The binder covered a largely hydrophobic patch on a MIP18 family-like domain-containing protein, where loops bearing tyrosine, proline, valine and methionine met the exposed sides of helices. The binder was a nanobody (VHH), and the target sequence may represent a single domain. All structures and binding effects described here were computed, and none was measured.

Target: MYLSLFKTKYSLSLAEKVREKLRNFRDPVTGLSIVESQAMLSVKELDEGIIQIEFTPSSPYNPMAFSYAMALKAISLKVEGVKKVAVICKNHVMADRINEEVNR

Starting nanobody: QVQLQESGGGLVMTGGSLRLSCAVSGRPLDDFVIAWFRQAPGKEREFVSGMIWKFGMAYSADSVKDRFTISRDKTKNTVYLQMNSLKPEDTAVYYCAAMKPGFGANLANEAEYDYWGQGTQVTVSS

Modelled complex:
Amino acid sequence: MYLSLFKTKYSLSLAEKVREKLRNFRDPVTGLSIVESQAMLSVKELDEGIIQIEFTPSSPYNPMAFSYAMALKAISLKVEGVKKVAVICKNHVMADRINEEVNR
Amino acid sequence: QVQLQESGGGLVMTGGSLRLSCAVSGRPLDDFVIAWFRQAPGKEREFVSGMIWKFGMAYSADSVKDRFTISRDKTKNTVYLQMNSLKPEDTAVYYCAAMKPGFGANLANEAEYDYWGQGTQVTVSS
């Protein structure tokens, strides 16, 4: 029990490592990270090395949503231990098309 | 600097079809959004259909999504609006518009579009 809490406190899970790498990727115009640019973003490890990222763009009509989906995937694949990344865009007028293309 | 020129408007009977063209010049449109807006007499200008140039991903307003299709020809640097099953309420001046999207952009918000064509009249008669 204490060793488990101690490990969690002083080491990052793969999902947390991915989220931290994403937080460091910033828009040079706004200064916001790709994480802060979304209305919602979650990172989960579904199985060893298998990452799922769900995000809701700042607006259902944000034309940058596909670019964000591709960047989320590409950046996350650079994290050591990540084998596969699935990206799910939610609450966007092009979500089905984006999700089809980014996960191909 | 981006220049837009619409063409293809005209008079058509109810149920007919028209294809509008928007020729784009000035500079590469790699990350631009190109959209069609329309304005009927006495009404506010409204979003019709838009496309993210680079990816060909498109969205059309609910009122026209079953009848209008936006497309592009990258070799001609041109965006098209195919309008089928036209109705008298589609009568309007149709405008082509472009923006370079930034953070938080909204493709349906006309205030975010920096470049506009002169418009082409579409008239649908009974």

Residues were numbered sequentially along each chain, without an antibody numbering scheme. Every change was in the binder, and each variant was built on and compared with the reference, the best design up to that point.

## Variant 1

With M57Q and Y59D in CDR2, the complex was predicted to be less stable. Both changes made the loop more polar. Neither this variant nor the starting nanobody could be placed reliably on the target, so contacts offered no explanation.

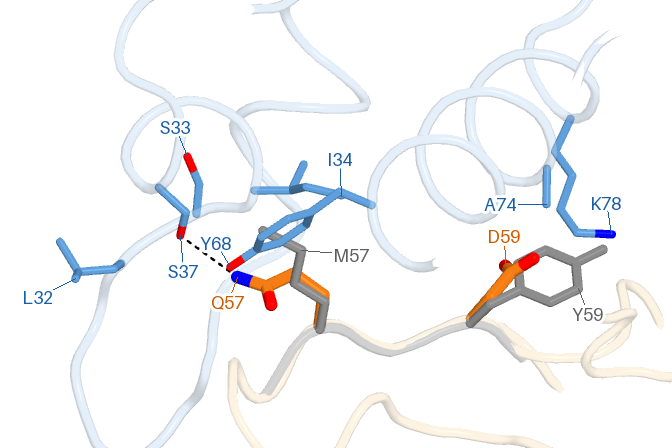
M57Q and Y59D near target I34, S37 and Y68, with old side chains gray, new ones orange and target residues blue. In every panel, a dashed line is a polar contact in that particular model; the text goes by what most predictions agree on, which may be fewer bonds.

## Variant 2

When introduced into CDR2, F55M and M57R impaired predicted binding. An aromatic ring gave way to a flexible chain and a methionine to a positive charge, and the binder's placement stayed uncertain.

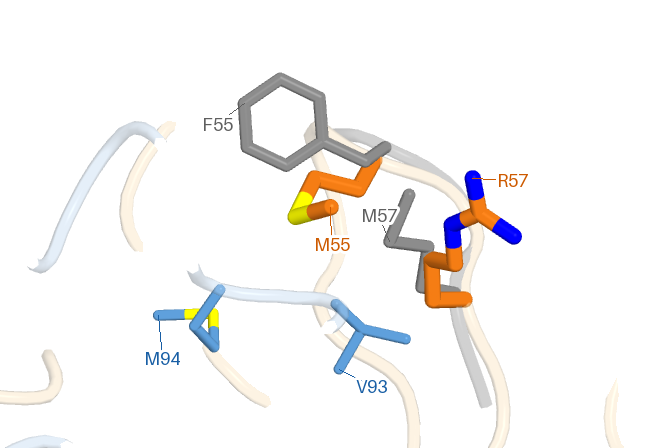
F55M and M57R with target V93 and M94.

## Variant 3

The pair Y59N (CDR2) and A105V (CDR3) underperformed the reference in the prediction. It substituted a small amide for a ring and added branched bulk to CDR3, without yielding an interpretable interface.

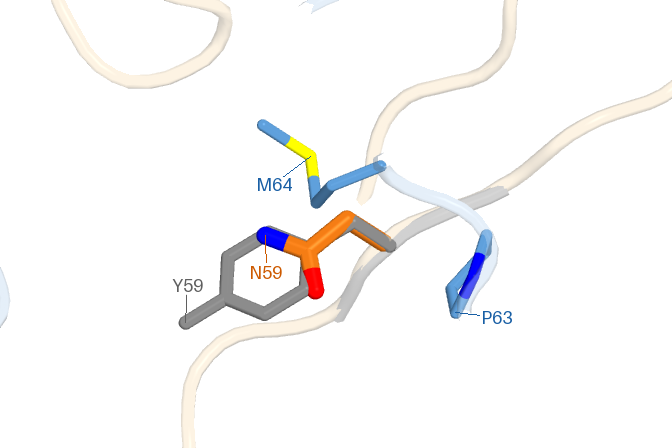
Y59N with target P63 and M64.

## Variant 4

Once CDR3 acquired P101L and A105L, the modelled complex was less stable. The leucines added hydrophobic surface and removed proline's backbone constraint, but no dependable binding mode emerged.

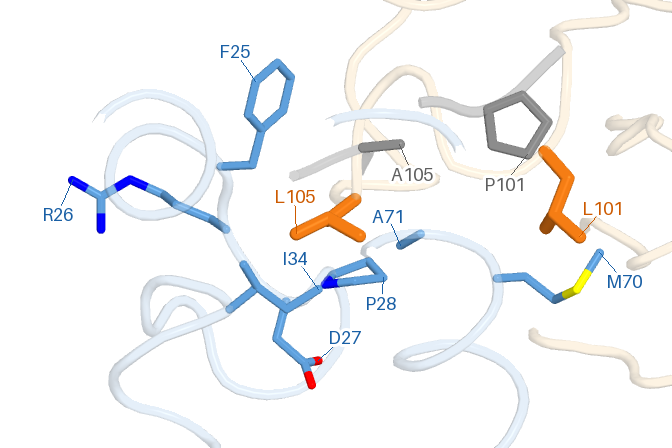
P101L and A105L with target F25, P28, I34 and M70.

## Variant 5

Introducing F55L in CDR2 and F103L in CDR3 weakened computed binding. Both positions stayed hydrophobic while losing their flat rings. Their partners on the target could not be assigned.

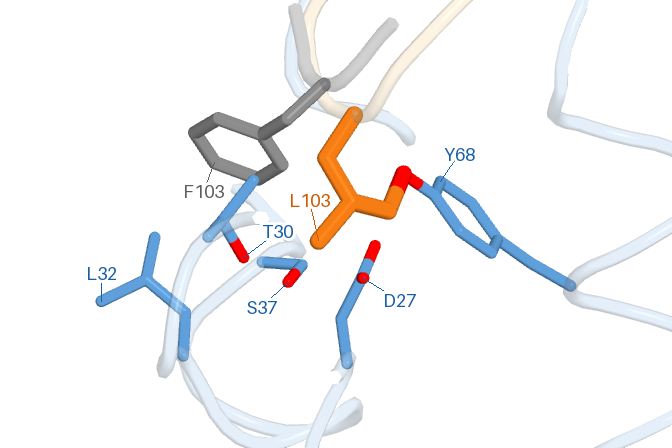
F103L with target T30, L32 and Y68.

## Variant 6

The CDR3 changes F103L and N106L fell short of the reference in predicted binding. The second replaced a hydrogen-bonding amide with a nonpolar group of similar size, and the binder's orientation remained unresolved.

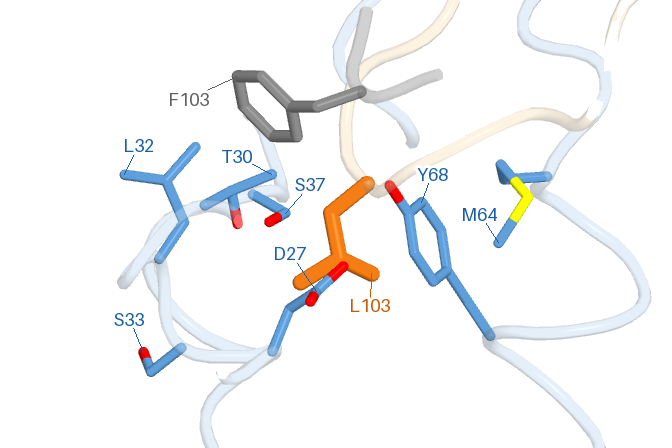
F103L with target T30, L32, M64 and Y68.

## Variant 7

With F55I in CDR2 and L107E in CDR3, the complex was expected to be less stable. Glutamate is costly to bury against a hydrophobic surface, although no reliable model showed whether that happened here.

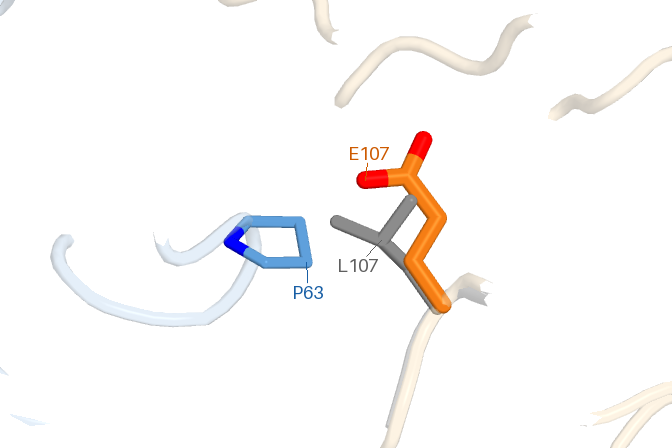
L107E with target P63.

## Variant 8

Placed together in the binder, V33F (CDR1) and Y59L (CDR2) impaired predicted binding. One loop gained an aromatic ring and the other lost one, leaving the docking too uncertain to suggest a cause.

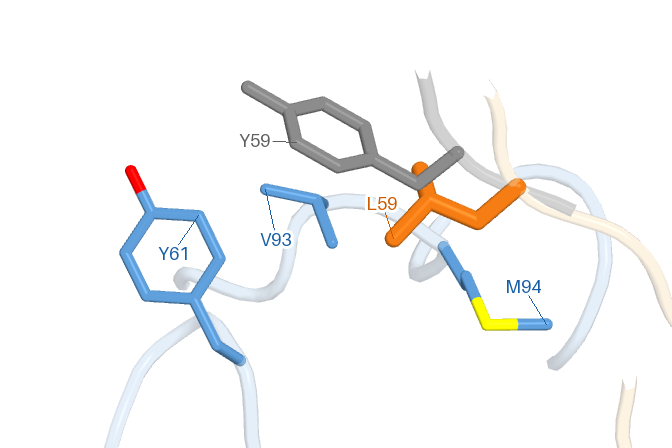
Y59L with target Y61, V93 and M94.

## Variant 9

The set P101Y and F103V was computed to underperform the reference. It moved aromatic bulk earlier in CDR3 and removed the proline, again without defining an interface.

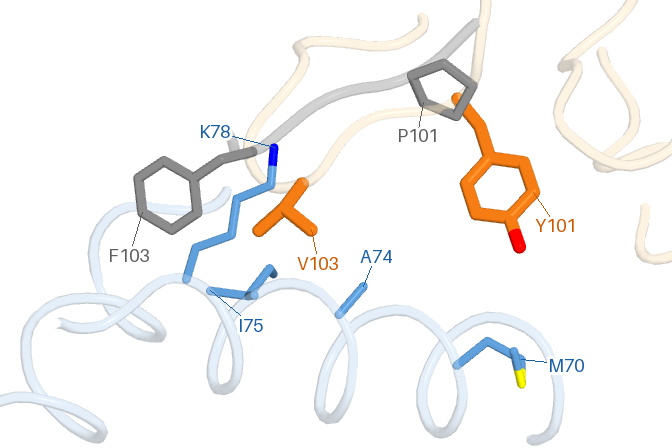
P101Y and F103V with target M70, A74 and I75.

## Variant 10

When CDR2 carried I52T and F55M, the predicted complex was less stable. Threonine kept isoleucine's branching but was smaller and more polar, while methionine lacked phenylalanine's rigid face. No trustworthy contacts were available for comparison.

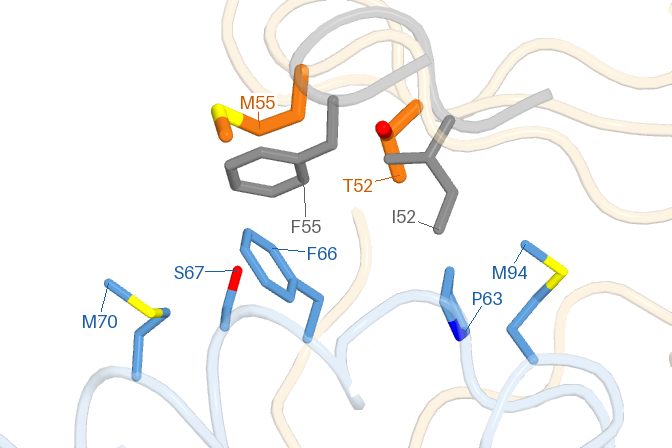
I52T and F55M with target P63, F66, M70 and M94.

## Variant 11

Introduced into CDR3, F103L and A108S reduced modelled binding, and the binder still had no settled position. F103L had now accompanied three different changes without improvement, though its own effect was never isolated.

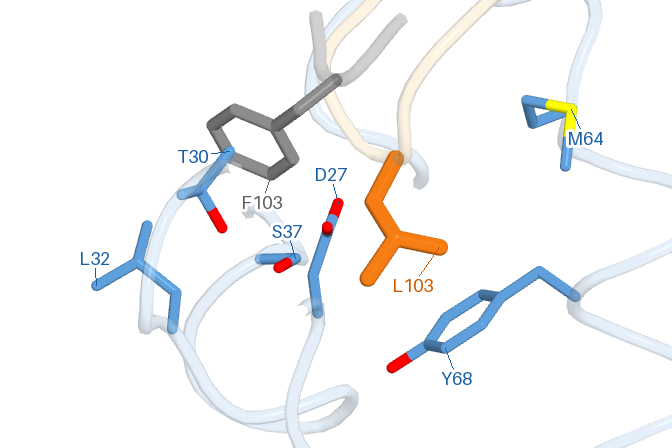
F103L with target L32, S37, M64 and Y68.

## Variant 12

The CDR2 pair I52R and M57W trailed the reference in the prediction. Both side chains grew and one became charged, but the uncertain placement gave no basis for blaming either.

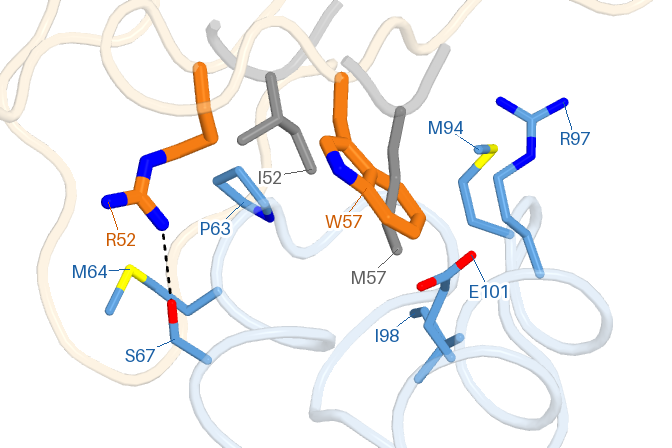
I52R and M57W with target P63, M94, R97 and I98.

## Variant 13

With Y59H in CDR2 and G104R in CDR3, the complex was predicted to be far more stable, and the binder took up a well-defined position. Binder H59 lay against target Y61, V93 and M94, whereas binder R104 only grazed target S58 and N62.

Histidine's compact, polar ring may have suited this site in a way that tyrosine, aspartate, asparagine and leucine had not, although those residues were all seen alongside G104. Replacing that glycine may equally have restricted CDR3 to a useful shape. The credit could not be divided, and both changes passed into the new reference.

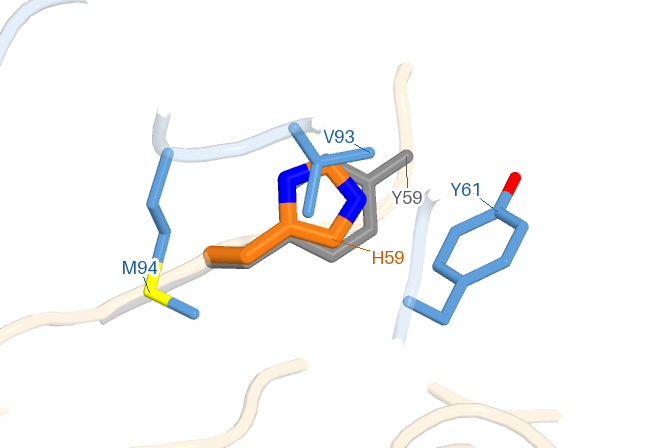
Y59H with target Y61, V93 and M94.

## Variant 14

When introduced into this reference, V33I (CDR1) and N106L (CDR3) severely impaired predicted binding. Binder V33 had rested on target P63 and binder N106 on target Y61, but the variant could no longer be placed with confidence. Both changes increased hydrophobicity, suggesting that fit, or the polar amide at position 106, mattered more than added nonpolar surface.

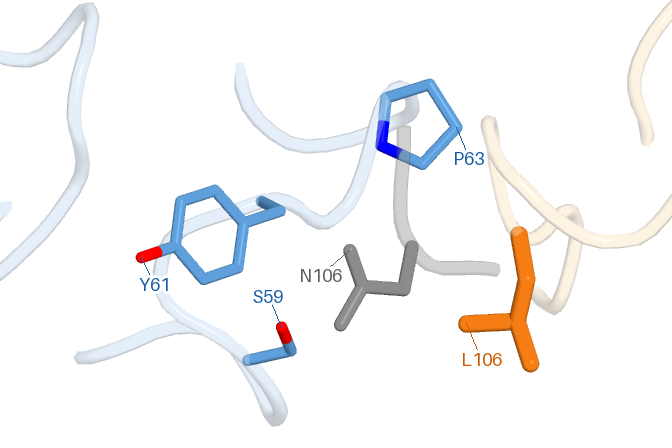
N106L with target S59, Y61 and P63.

## Variant 15

The CDR3 set R104Y and N106R fell far below the reference in computed binding and also lost the defined placement. It altered the glancing contact with target S58 and N62 and the packing on target Y61. Since both leucine and arginine at binder position 106 accompanied large losses, asparagine may have been particularly suited there, though neither was tested alone.

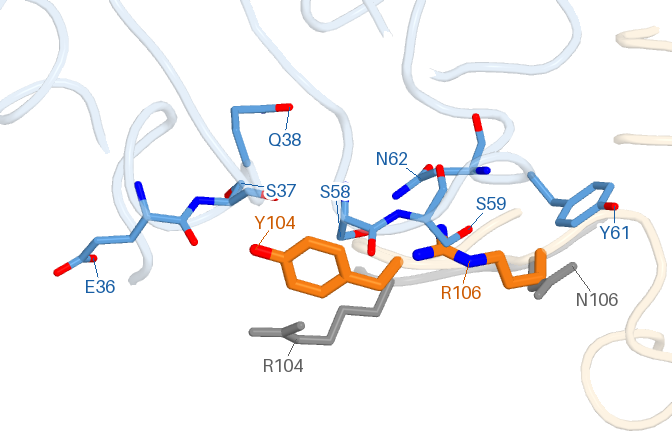
R104Y and N106R with target S58, S59, Y61 and N62.

## Variant 16

Once CDR3 acquired F103H and L107F, the modelled complex was more stable. Binder L107 had packed on target Y61 and formed a main-chain hydrogen bond with it. F107 preserved both interactions and also reached target P63, V93 and M94, a hydrophobic cluster plausibly better covered by a broad ring. Binder H103 lay on target V29 and T30, where F103 had met T30, L32 and S37.

Nearby, binder A105 gained backbone hydrogen bonds to target S59 and N62, while binder V33, I52 and A105 lost their packing on target P63. The gain may have reflected this wider rearrangement as well as either side chain. Both changes were carried forward.

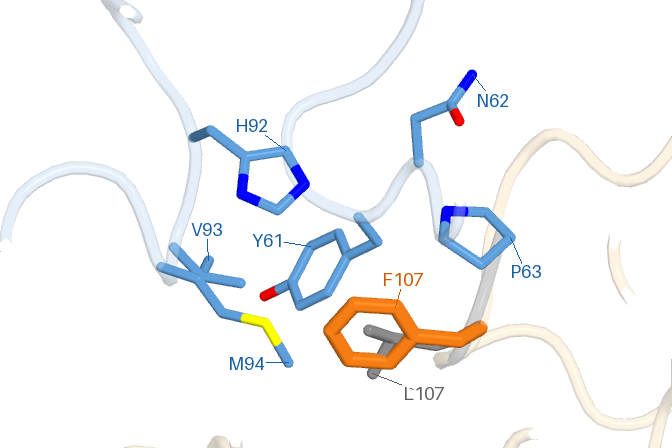
L107F with target Y61, P63, V93 and M94.

## Variant 17

Added to CDR3, G102Q and A108V improved predicted binding. Binder G102 had brushed target T30 and M64, and Q102 brushed only M64. Binder V108 packed on target Y61, as alanine had. In CDR2, binder I52 regained target P63, while binder H59 lost target M94.

These small shifts did not clearly explain the gain. Valine may have covered the tyrosine ring more fully, or removing another glycine may have stiffened the loop. The variant became the reference.

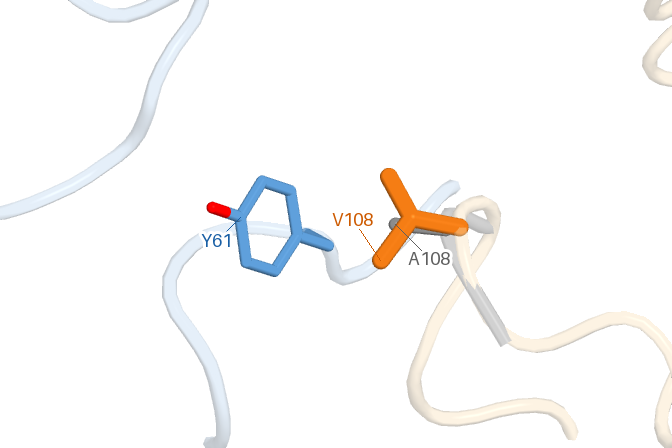
A108V with target Y61.

## Variant 18

The CDR3 pair P101G and F107W underperformed the reference by a wide predicted margin. Binder P101 had packed on target P63 and M64, which glycine scarcely reached. Binder W107 kept the main-chain hydrogen bond to target Y61 and the packing on Y61 and M94, but lost P63 and V93. A new hydrogen bond from binder H103 to target D27 did not compensate. Tryptophan may have been too large to sit as phenylalanine did, and glycine may have loosened the loop. Neither change was kept.

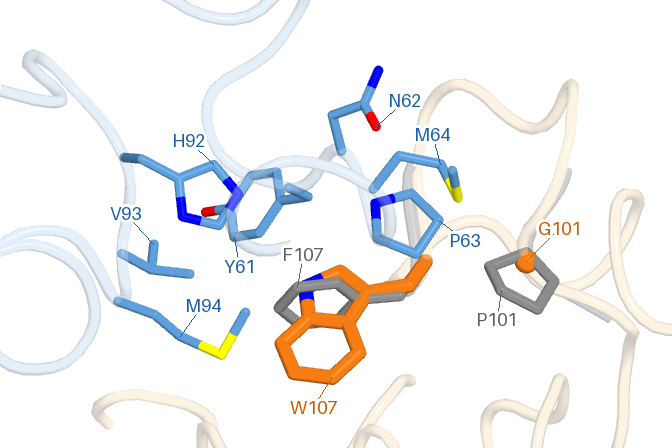
P101G and F107W with target Y61, P63, M64, V93 and M94.

## What the predictions favored

The best design was variant 17, carrying Y59H, G102Q, F103H, G104R, L107F and A108V. It had a confidently modelled interface and far better predicted binding than the starting nanobody.

Final nanobody: QVQLQESGGGLVMTGGSLRLSCAVSGRPLDDFVIAWFRQAPGKEREFVSGMIWKFGMAHSADSVKDRFTISRDKTKNTVYLQMNSLKPEDTAVYYCAAMKPQHRANFVNEAEYDYWGQGTQVTVSS

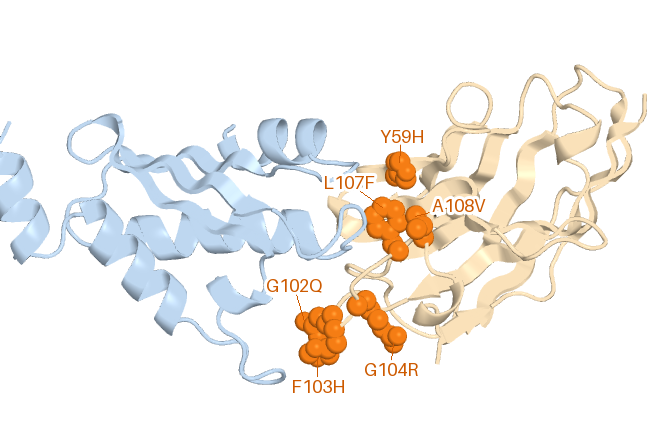
The final complex, with the target pale blue, the binder pale orange and side chains differing from the start as orange spheres.

The predictions favored close coverage of target Y61, P63, V93 and M94. Binder F107 spanned this cluster, with a small amide (N106) and a small hydrophobic residue (V108) also lying on Y61. The backbone of binder A105 and F107 hydrogen-bonded to target S59, N62 and Y61. Around this core, binder P101 rested on target P63 and M64, and compact histidine rings at binder positions 59 and 103 met target V93 and V29, respectively.

CDR2 supplied further hydrophobic packing: binder I52 on target P63 and M94, F55 on the helical F66 and M70, and M57 on F66, R97, I98 and E101. Replacements for these three were tried only before a reliable placement existed, so their requirements remained less certain.

The predictions favored keeping arginine at binder position 104, despite its light contact, and avoiding leucine or arginine at 106, glycine at 101 and tryptophan at 107. Because changes came in pairs, each preference was an inference, but together they pointed to well-fitted side chains on a constrained CDR3 over added bulk or hydrophobicity alone.